Mutations in a minibinder against a Streptomycetaceae NERD domain-containing protein

The target, a NERD domain-containing protein or possibly one domain of it: MGESATLERLQTSGYTNITREVRFKNSQGDVFRADFVAQDPSGNWVAVEVKTGRGASLTDNQRLGYAELGHGGAILNTSRLPGLKKGSNVTMKVEVDLWHCPDCGP

The starting design, a 69-residue minibinder: MKVEAKFIDGKWHIRILDEETGILVKAVLDPETGEISPQRPGFDNLKSSGKVPISREEAVEIIKEFIEQ

The two are predicted to dock like this:
């Protein structure tokens, strides 16, 4: 639900190379996964996590991985990103999109 | 923690940056319905406008309740 809204935001905001379910390894060797990775209109890679509902929080693994990805880098665990190599250390901004629809029912 | 908020086209656009981790939370709050949705582009170039139905501080606290644990 919120992932569709985020995809629409990325598409209408001029993001390109929008890739879902991108995996990384943190400094402990544990895999964490971003809901999206895409290039902003300036060509910068951005990881986007979608959180829905009250009390939605990052797991400890996600929090560590995302902090590293934004500062010192994390190991890219996919070949699906143009111009980036699987196994390389990458750094990118991390954004969290919040979604809450109190009246979204059938 | 660094907070920016702008009231644009009847909705609060809020960004909260955790300076320690670098994680940026983006949200658009509809103050009439309570709906929170992804932020539209161009935030930095937009100016707050219009009569606010809830204060900036109230809107920011609503978003913080969703992200604080």
């Amino acid at each position: 639900m919120g992932e569709s809204a985020t995809l629409e935001r990325l598409q209408t905001s001029g993001y390109t190379n929008i890739t879902r379910e991108v995996r990384f390894k943190n400094s402990q060797g544990d895999v964490f996964r971003a809901d999206f990775v895409a290039q902003d209109p300036s060509g910068n890679w951005v990881a986007v996590e979608v959180k829905t509902g009250r009390g939605a929080s990052l797991t400890d693994n996600q929090r560590l991985g995302y902090a590293e990805l934004g500062h010192g880098g994390a190991i890219l665990n996919t070949s699906r990103l143009p111009g980036l190599k699987k196994g390389s250390n990458v750094t990118m901004k991390v954004e969290v999109d919040l979604w809450h629809c109190p009246d979204c029912g059938p | 923690m660094k907070v920016e908020a702008k009231f644009i086209d009847g909705k609060w656009h809020i960004r909260i940056l955790d300076e320690e981790t670098g994680i940026l939370v983006k949200a658009v709050l509809d103050p009439e319905t309570g709906e929170i949705s992804p932020q539209r582009p161009g935030f930095d170039n937009l100016k707050s406008s219009g009569k606010v139905p809830i204060s900036r501080e109230e809107a920011v606290e609503i978003i913080k309740e969703f992200i604080e644990q």

The site centers on the target strand from Val94 to His100. The binder's third strand pairs with it through backbone hydrogen bonds at positions 24 and 26, and its fourth strand does so at position 36. On one side, binder Pro38 meets the target helix carrying Ala5 and Arg9. On the other, the binder's Thr21 loop and its helix reach the target's Ala67 and Gly53, respectively. All structures and effects on binding here are computed estimates, and none has been measured.

The first candidate carries Ile23→Phe, Phe66→Ser and Ile67→Leu, and is expected to be a weaker binder than the start. Binder Ile23 originally lies against target Tyr66 and Val94, and binder Phe66 covers target Gly53, Arg54, Leu98 and His100. The mutant has no reliable pose, so crowding at 23 and lost hydrophobic cover at 66 are only possible explanations.

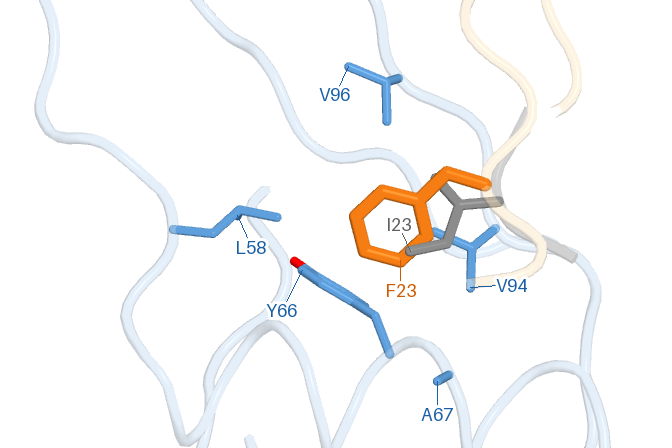
Ile23→Phe near target Tyr66 and Val94, with the old side chain gray, the new one orange and target residues blue. Here and below, any dashes link polar atoms that lie close in one sampled model; the text goes by what most predictions agree on, which may be fewer bonds.

Thr21→Ile, Lys26→Arg and Ile67→Val, again on the starting design, are predicted to impair binding severely. Thr21 normally touches target Ala67 and makes a backbone hydrogen bond with target His71. Lys26 forms a salt bridge with target Glu95 but sits near the like-charged target Arg9, a conflict arginine would keep. No dependable placement emerges to show which change matters.

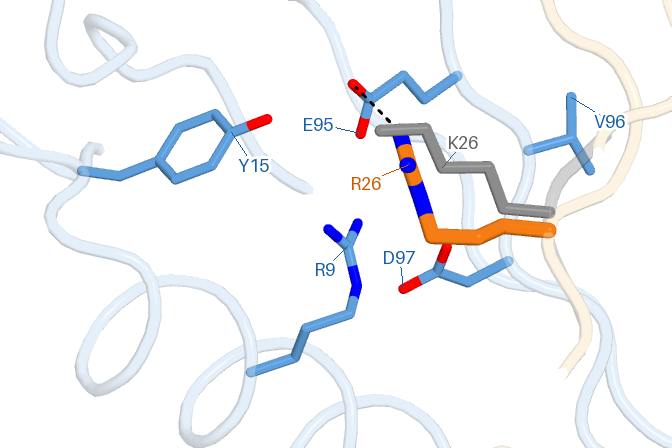
Lys26→Arg beside target Arg9 and Glu95.

With Ile36→Arg, Pro38→Phe and Phe66→Gln, the next candidate is expected to be a much weaker binder. Ile36 and Phe66 both rest on target Leu98 and His100, while Pro38 fits against target Ala5, Arg9 and Trp99. The mutant's pose is uncertain, but two polar replacements around a leucine and a bulky ring in place of proline could all disrupt packing.

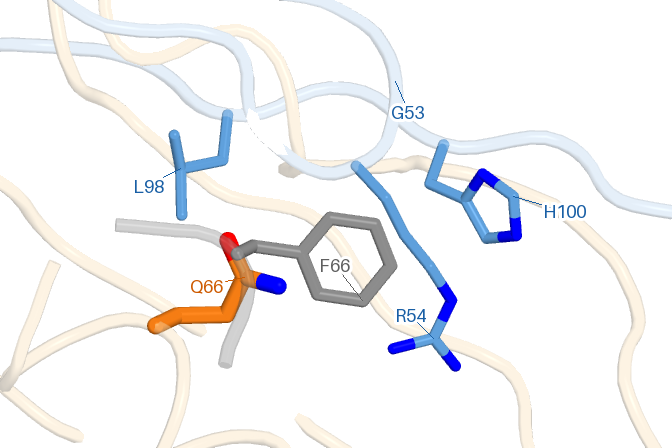
Phe66→Gln, laid onto the earlier design's pose, with target Gly53, Arg54, Leu98 and His100.

Lys26→Met alone is predicted to leave binding about the same. Methionine still lies along target Glu95 and keeps the backbone bond to Val96. The salt bridge, the backbone bond to target Leu98 and binder Pro38's contact with target Arg9 disappear, but so does the like charge beside that arginine. These effects may cancel, and the start remains the running best.

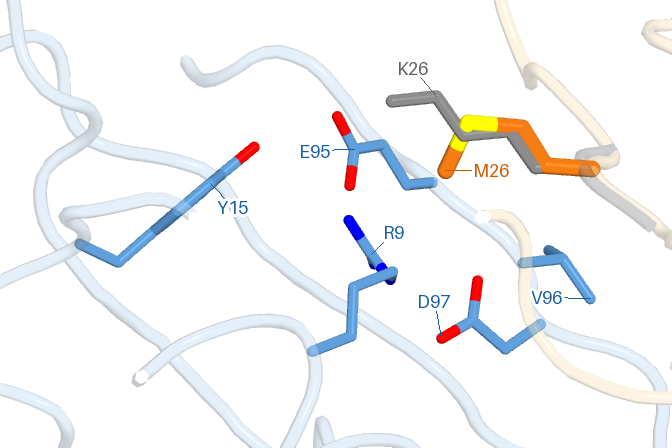
Lys26→Met with target Arg9, Glu95 and Val96.

Combining Lys26→Met with Glu35→Leu and Ile67→Met is predicted to improve binding, and this becomes the running best. Glu35 only grazes the target, whereas leucine settles against target Trp99 and Cys101, offering a nonpolar partner to the indole ring. Met26 behaves as before, and Met67 merely brushes target Lys51 and Leu98. Leu35 is the likeliest contributor, though this candidate does not isolate it.

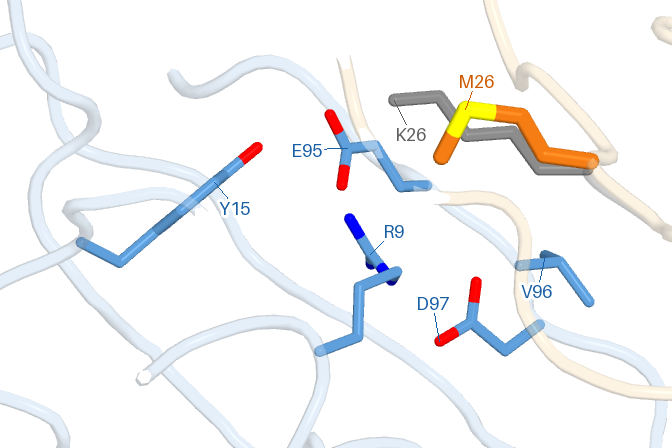
Lys26→Met near target Glu95, Val96 and Asp97.

On that background, Thr21→Asp, Leu24→Val and Met67→Leu give what is expected to be a weaker binder. Val24 keeps its strand pairing and adds contact with target Glu95, Leu67 rests on target Leu98, and binder Gly22 gains a backbone bond to target Val94. Asp21, however, loses the hydrogen bond to target His71 and sets a charge against Ala67, which may outweigh those gains.

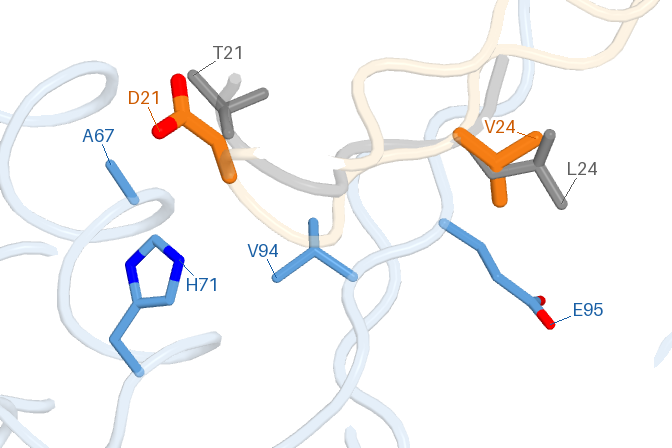
Thr21→Asp and Leu24→Val with target Ala67, His71, Val94 and Glu95.

Val25→Thr makes no appreciable difference to predicted binding and is set aside. Threonine has nearly the same branched shape as valine and covers the same target residues, Val96 and Leu98, so a hydroxyl seems tolerable here.

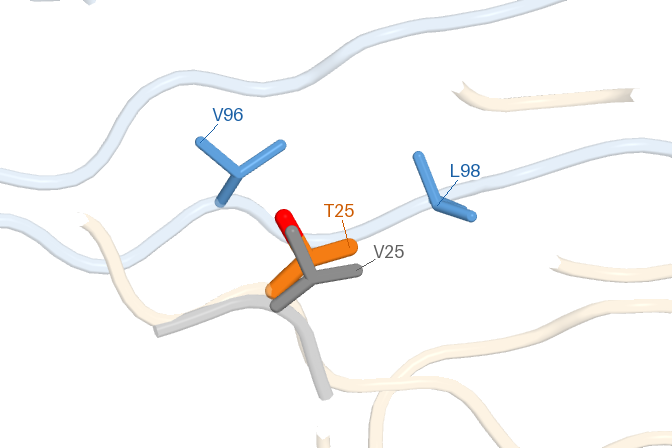
Val25→Thr against target Val96 and Leu98.

Leu24→Met, Val25→Thr and Arg40→Pro together are expected to make a stronger binder, and all three are carried forward. Position 24 keeps its backbone bonds to target Val94 and Val96, position 25 keeps its packing, and neither residue at 40 steadily touches the target. The contacts do not explain the gain, although proline might stiffen the binder's loop.

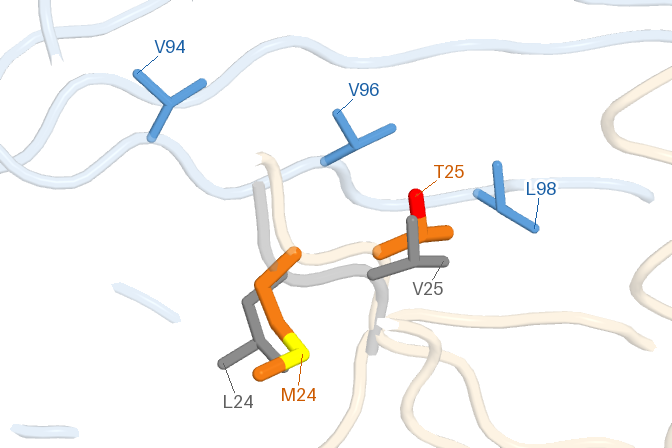
Leu24→Met and Val25→Thr along target Val94, Val96 and Leu98.

Thr21→Phe is predicted to impair binding. In the running best, threonine touches target Arg63 and Ala67 and has the backbone bond with His71. Phenylalanine retains only Ala67, and a contact gained between binder Gln69 and target Ser57 does not compensate. Like the isoleucine and aspartate tried earlier, the ring may fit this spot less well than a small, neutral, polar side chain.

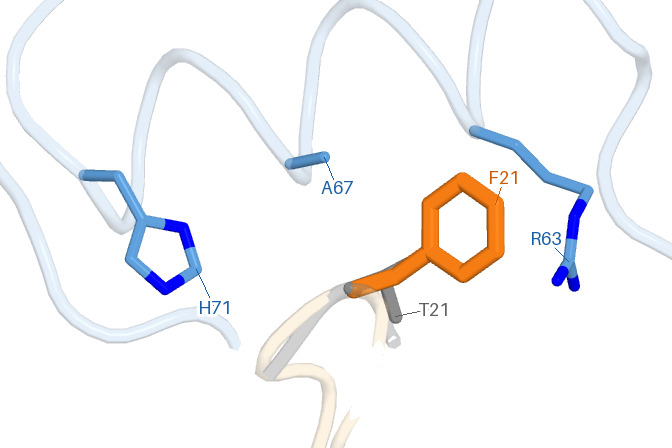
Thr21→Phe beside target Arg63, Ala67 and His71.

Ile23→Ala yields what is expected to be a stronger binder, the new running best. Alanine keeps the contact with target Val94 but gives up target Tyr66, and binder Thr21 loses its bond to target His71. Lost contacts do not account for a gain. A smaller side chain may let the binder seat more comfortably, which would also fit the first candidate's result with phenylalanine.

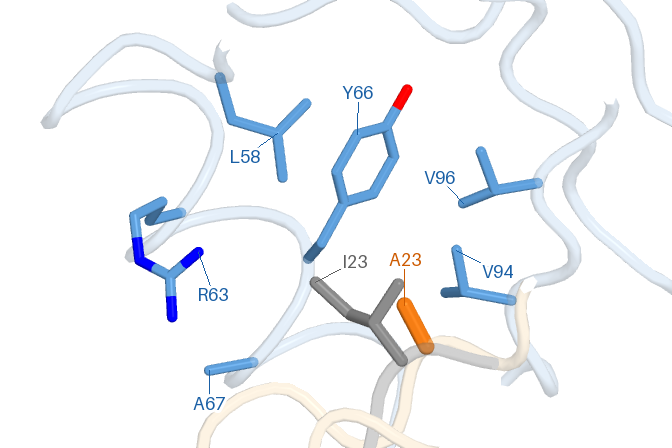
Ile23→Ala with target Tyr66, Ala67, Val94 and Val96.

Predicted binding is essentially unchanged by Ala27→Met, so alanine stays. Both residues touch target Leu98, and the longer side chain finds no additional partner.

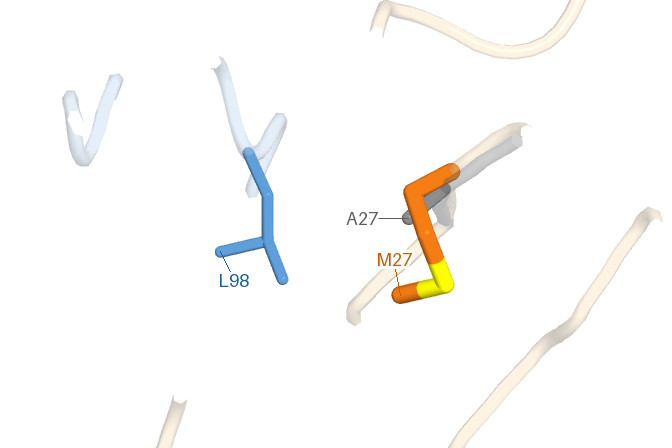
Ala27→Met next to target Leu98.

A candidate with Glu20→Asp, Glu65→Ala and Glu68→Ser is expected to be a far weaker binder. Glu20 forms a salt bridge with target Arg63, which aspartate, one carbon shorter, only skims. Positions 65 and 68 have little or no target contact before or after. The lost bridge is the clearest suspect, though removing two charges from the binder's helix may also matter.

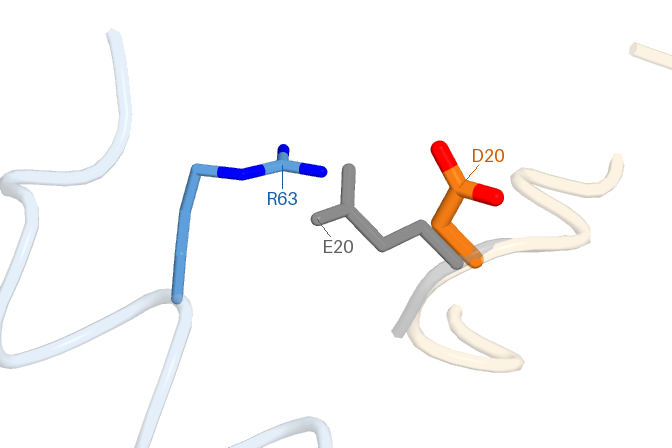
Glu20→Asp and target Arg63.

Asp18→Pro, Thr21→Val and Pro41→Asp are predicted to impair binding greatly. Proline removes the binder's other salt bridge to target Arg63 and may distort its second strand. Val21 trades target Arg63 and Ala67 for His71, and binder Thr25 slips off target Val96, while position 41 still touches target Ser13. Weakened contact with Arg63 is again a plausible cause.

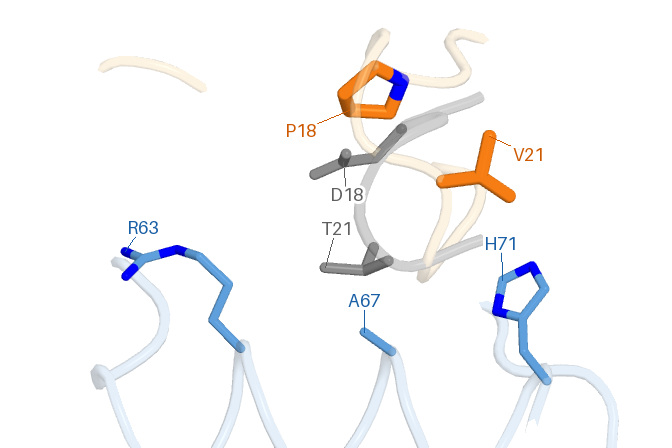
Thr21→Val and Asp18→Pro with target Arg63, Ala67 and His71.

Ser37→Glu, Pro38→Lys and Gln39→Glu make a candidate expected to be a much weaker binder, with no trustworthy pose. In the running best, Ser37 lies on target Trp99, Pro38 nestles among target Ala5, Arg9, Asp97 and Trp99, and Gln39 just reaches Arg9. Three flexible, charged side chains probably suit this close packing poorly, and lysine could also repel the arginine.

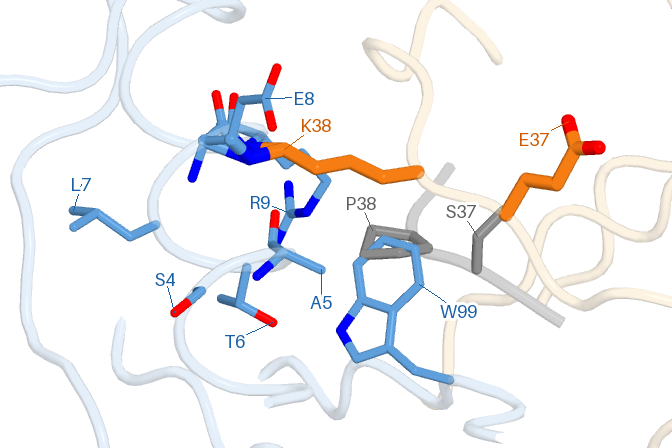
Pro38→Lys and Ser37→Glu near target Ala5, Arg9 and Trp99.

Leu35→Glu, a single return to the starting residue, is predicted to impair binding sharply. Glutamate leaves target Trp99 and Cys101 and only glances off His100 and Pro102. Binder Ser37 and Pro38 lose their hold on target Trp99 too. This isolates the value of Leu35 and suggests that it anchors its whole strand against the tryptophan.

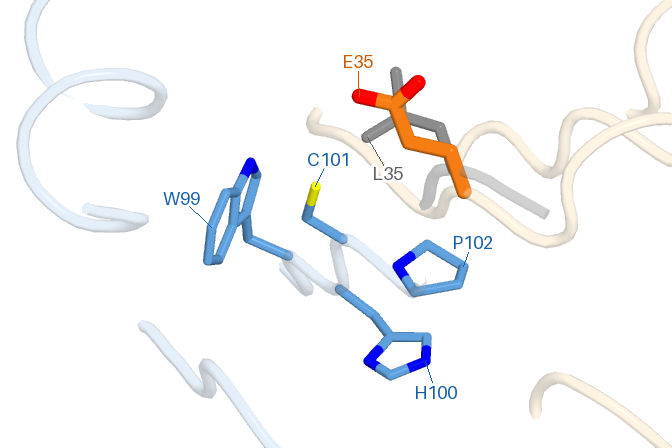
Leu35→Glu with target Trp99, His100, Cys101 and Pro102.

With Gly22→Ala, Ala27→Met and Phe66→Gln, the design is expected to be a weaker binder. Ala22 makes fuller contact with target His71, and Met27, neutral on its own, stays on target Leu98. Gln66 still touches target Leu98 and gains a hydrogen bond to His100, but loses Thr52 and Gly53, while binder Thr25 leaves target Leu98. The polar bond may be a poor exchange for the ring's broad cover, although Ala22 could share the blame.

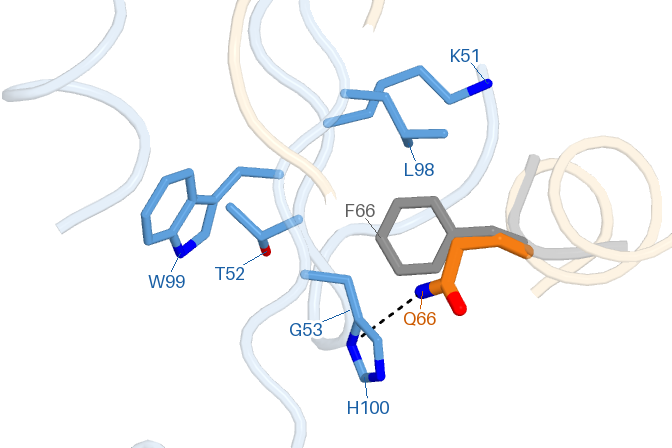
Phe66→Gln among target Thr52, Gly53, Leu98 and His100.

Gly34→Ser, Pro38→Glu and Phe66→Arg are predicted to impair binding heavily, leaving the pose unresolved. Gly34 has only faint contact with target His100 and Pro102, whereas the other two mutations put charges into well-packed positions. Since candidates with phenylalanine, lysine or glutamate at 38 all fare badly, proline's compact, rigid shape may matter more than charge.

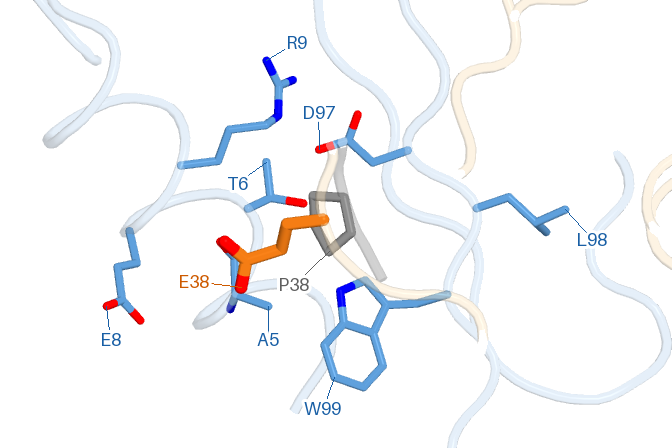
Pro38→Glu near target Ala5, Arg9, Asp97 and Trp99.

The best design overall is the Ile23→Ala candidate, which also carries Leu24→Met, Val25→Thr, Lys26→Met, Glu35→Leu, Arg40→Pro and Ile67→Met. It has a confidently modelled interface and is expected to be a far stronger binder than the start.

Its sequence: MKVEAKFIDGKWHIRILDEETGAMTMAVLDPETGLISPQPPGFDNLKSSGKVPISREEAVEIIKEFMEQ

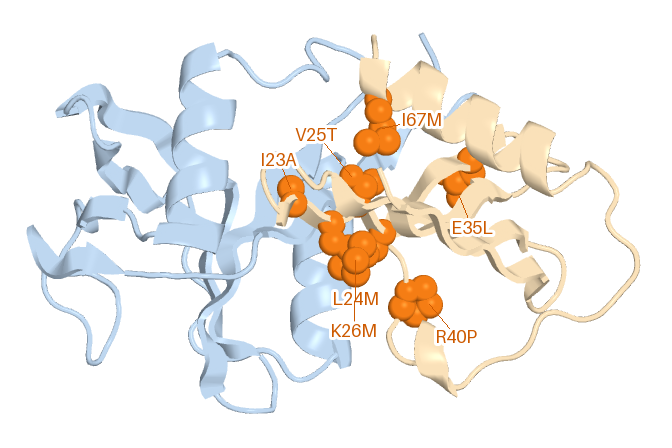
The final complex, with the target pale blue, the binder pale orange and side chains that differ from the start as orange spheres.

The predictions favor a binder that pairs its backbone with target Val94, Val96 and His100 through positions 24, 26 and 36, and covers the same strand with mostly nonpolar side chains. The clearest preferences, each tested singly, are leucine over glutamate at binder position 35 against target Trp99, alanine over isoleucine at 23 beside target Val94, and threonine over phenylalanine at 21. Positions 25, 26 and 27 tolerate the alternatives tested singly there.

On evidence from combined mutations, the predictions also favor keeping binder Ile36 and Phe66 over target Leu98 and His100, binder Pro38 between the target's first helix and Trp99, and binder Asp18 and Glu20 paired with target Arg63. They argue against bulk at 21 and 23, shortening the acidic side chain at 20, and polar or charged replacements at 35, 36, 38 and 66.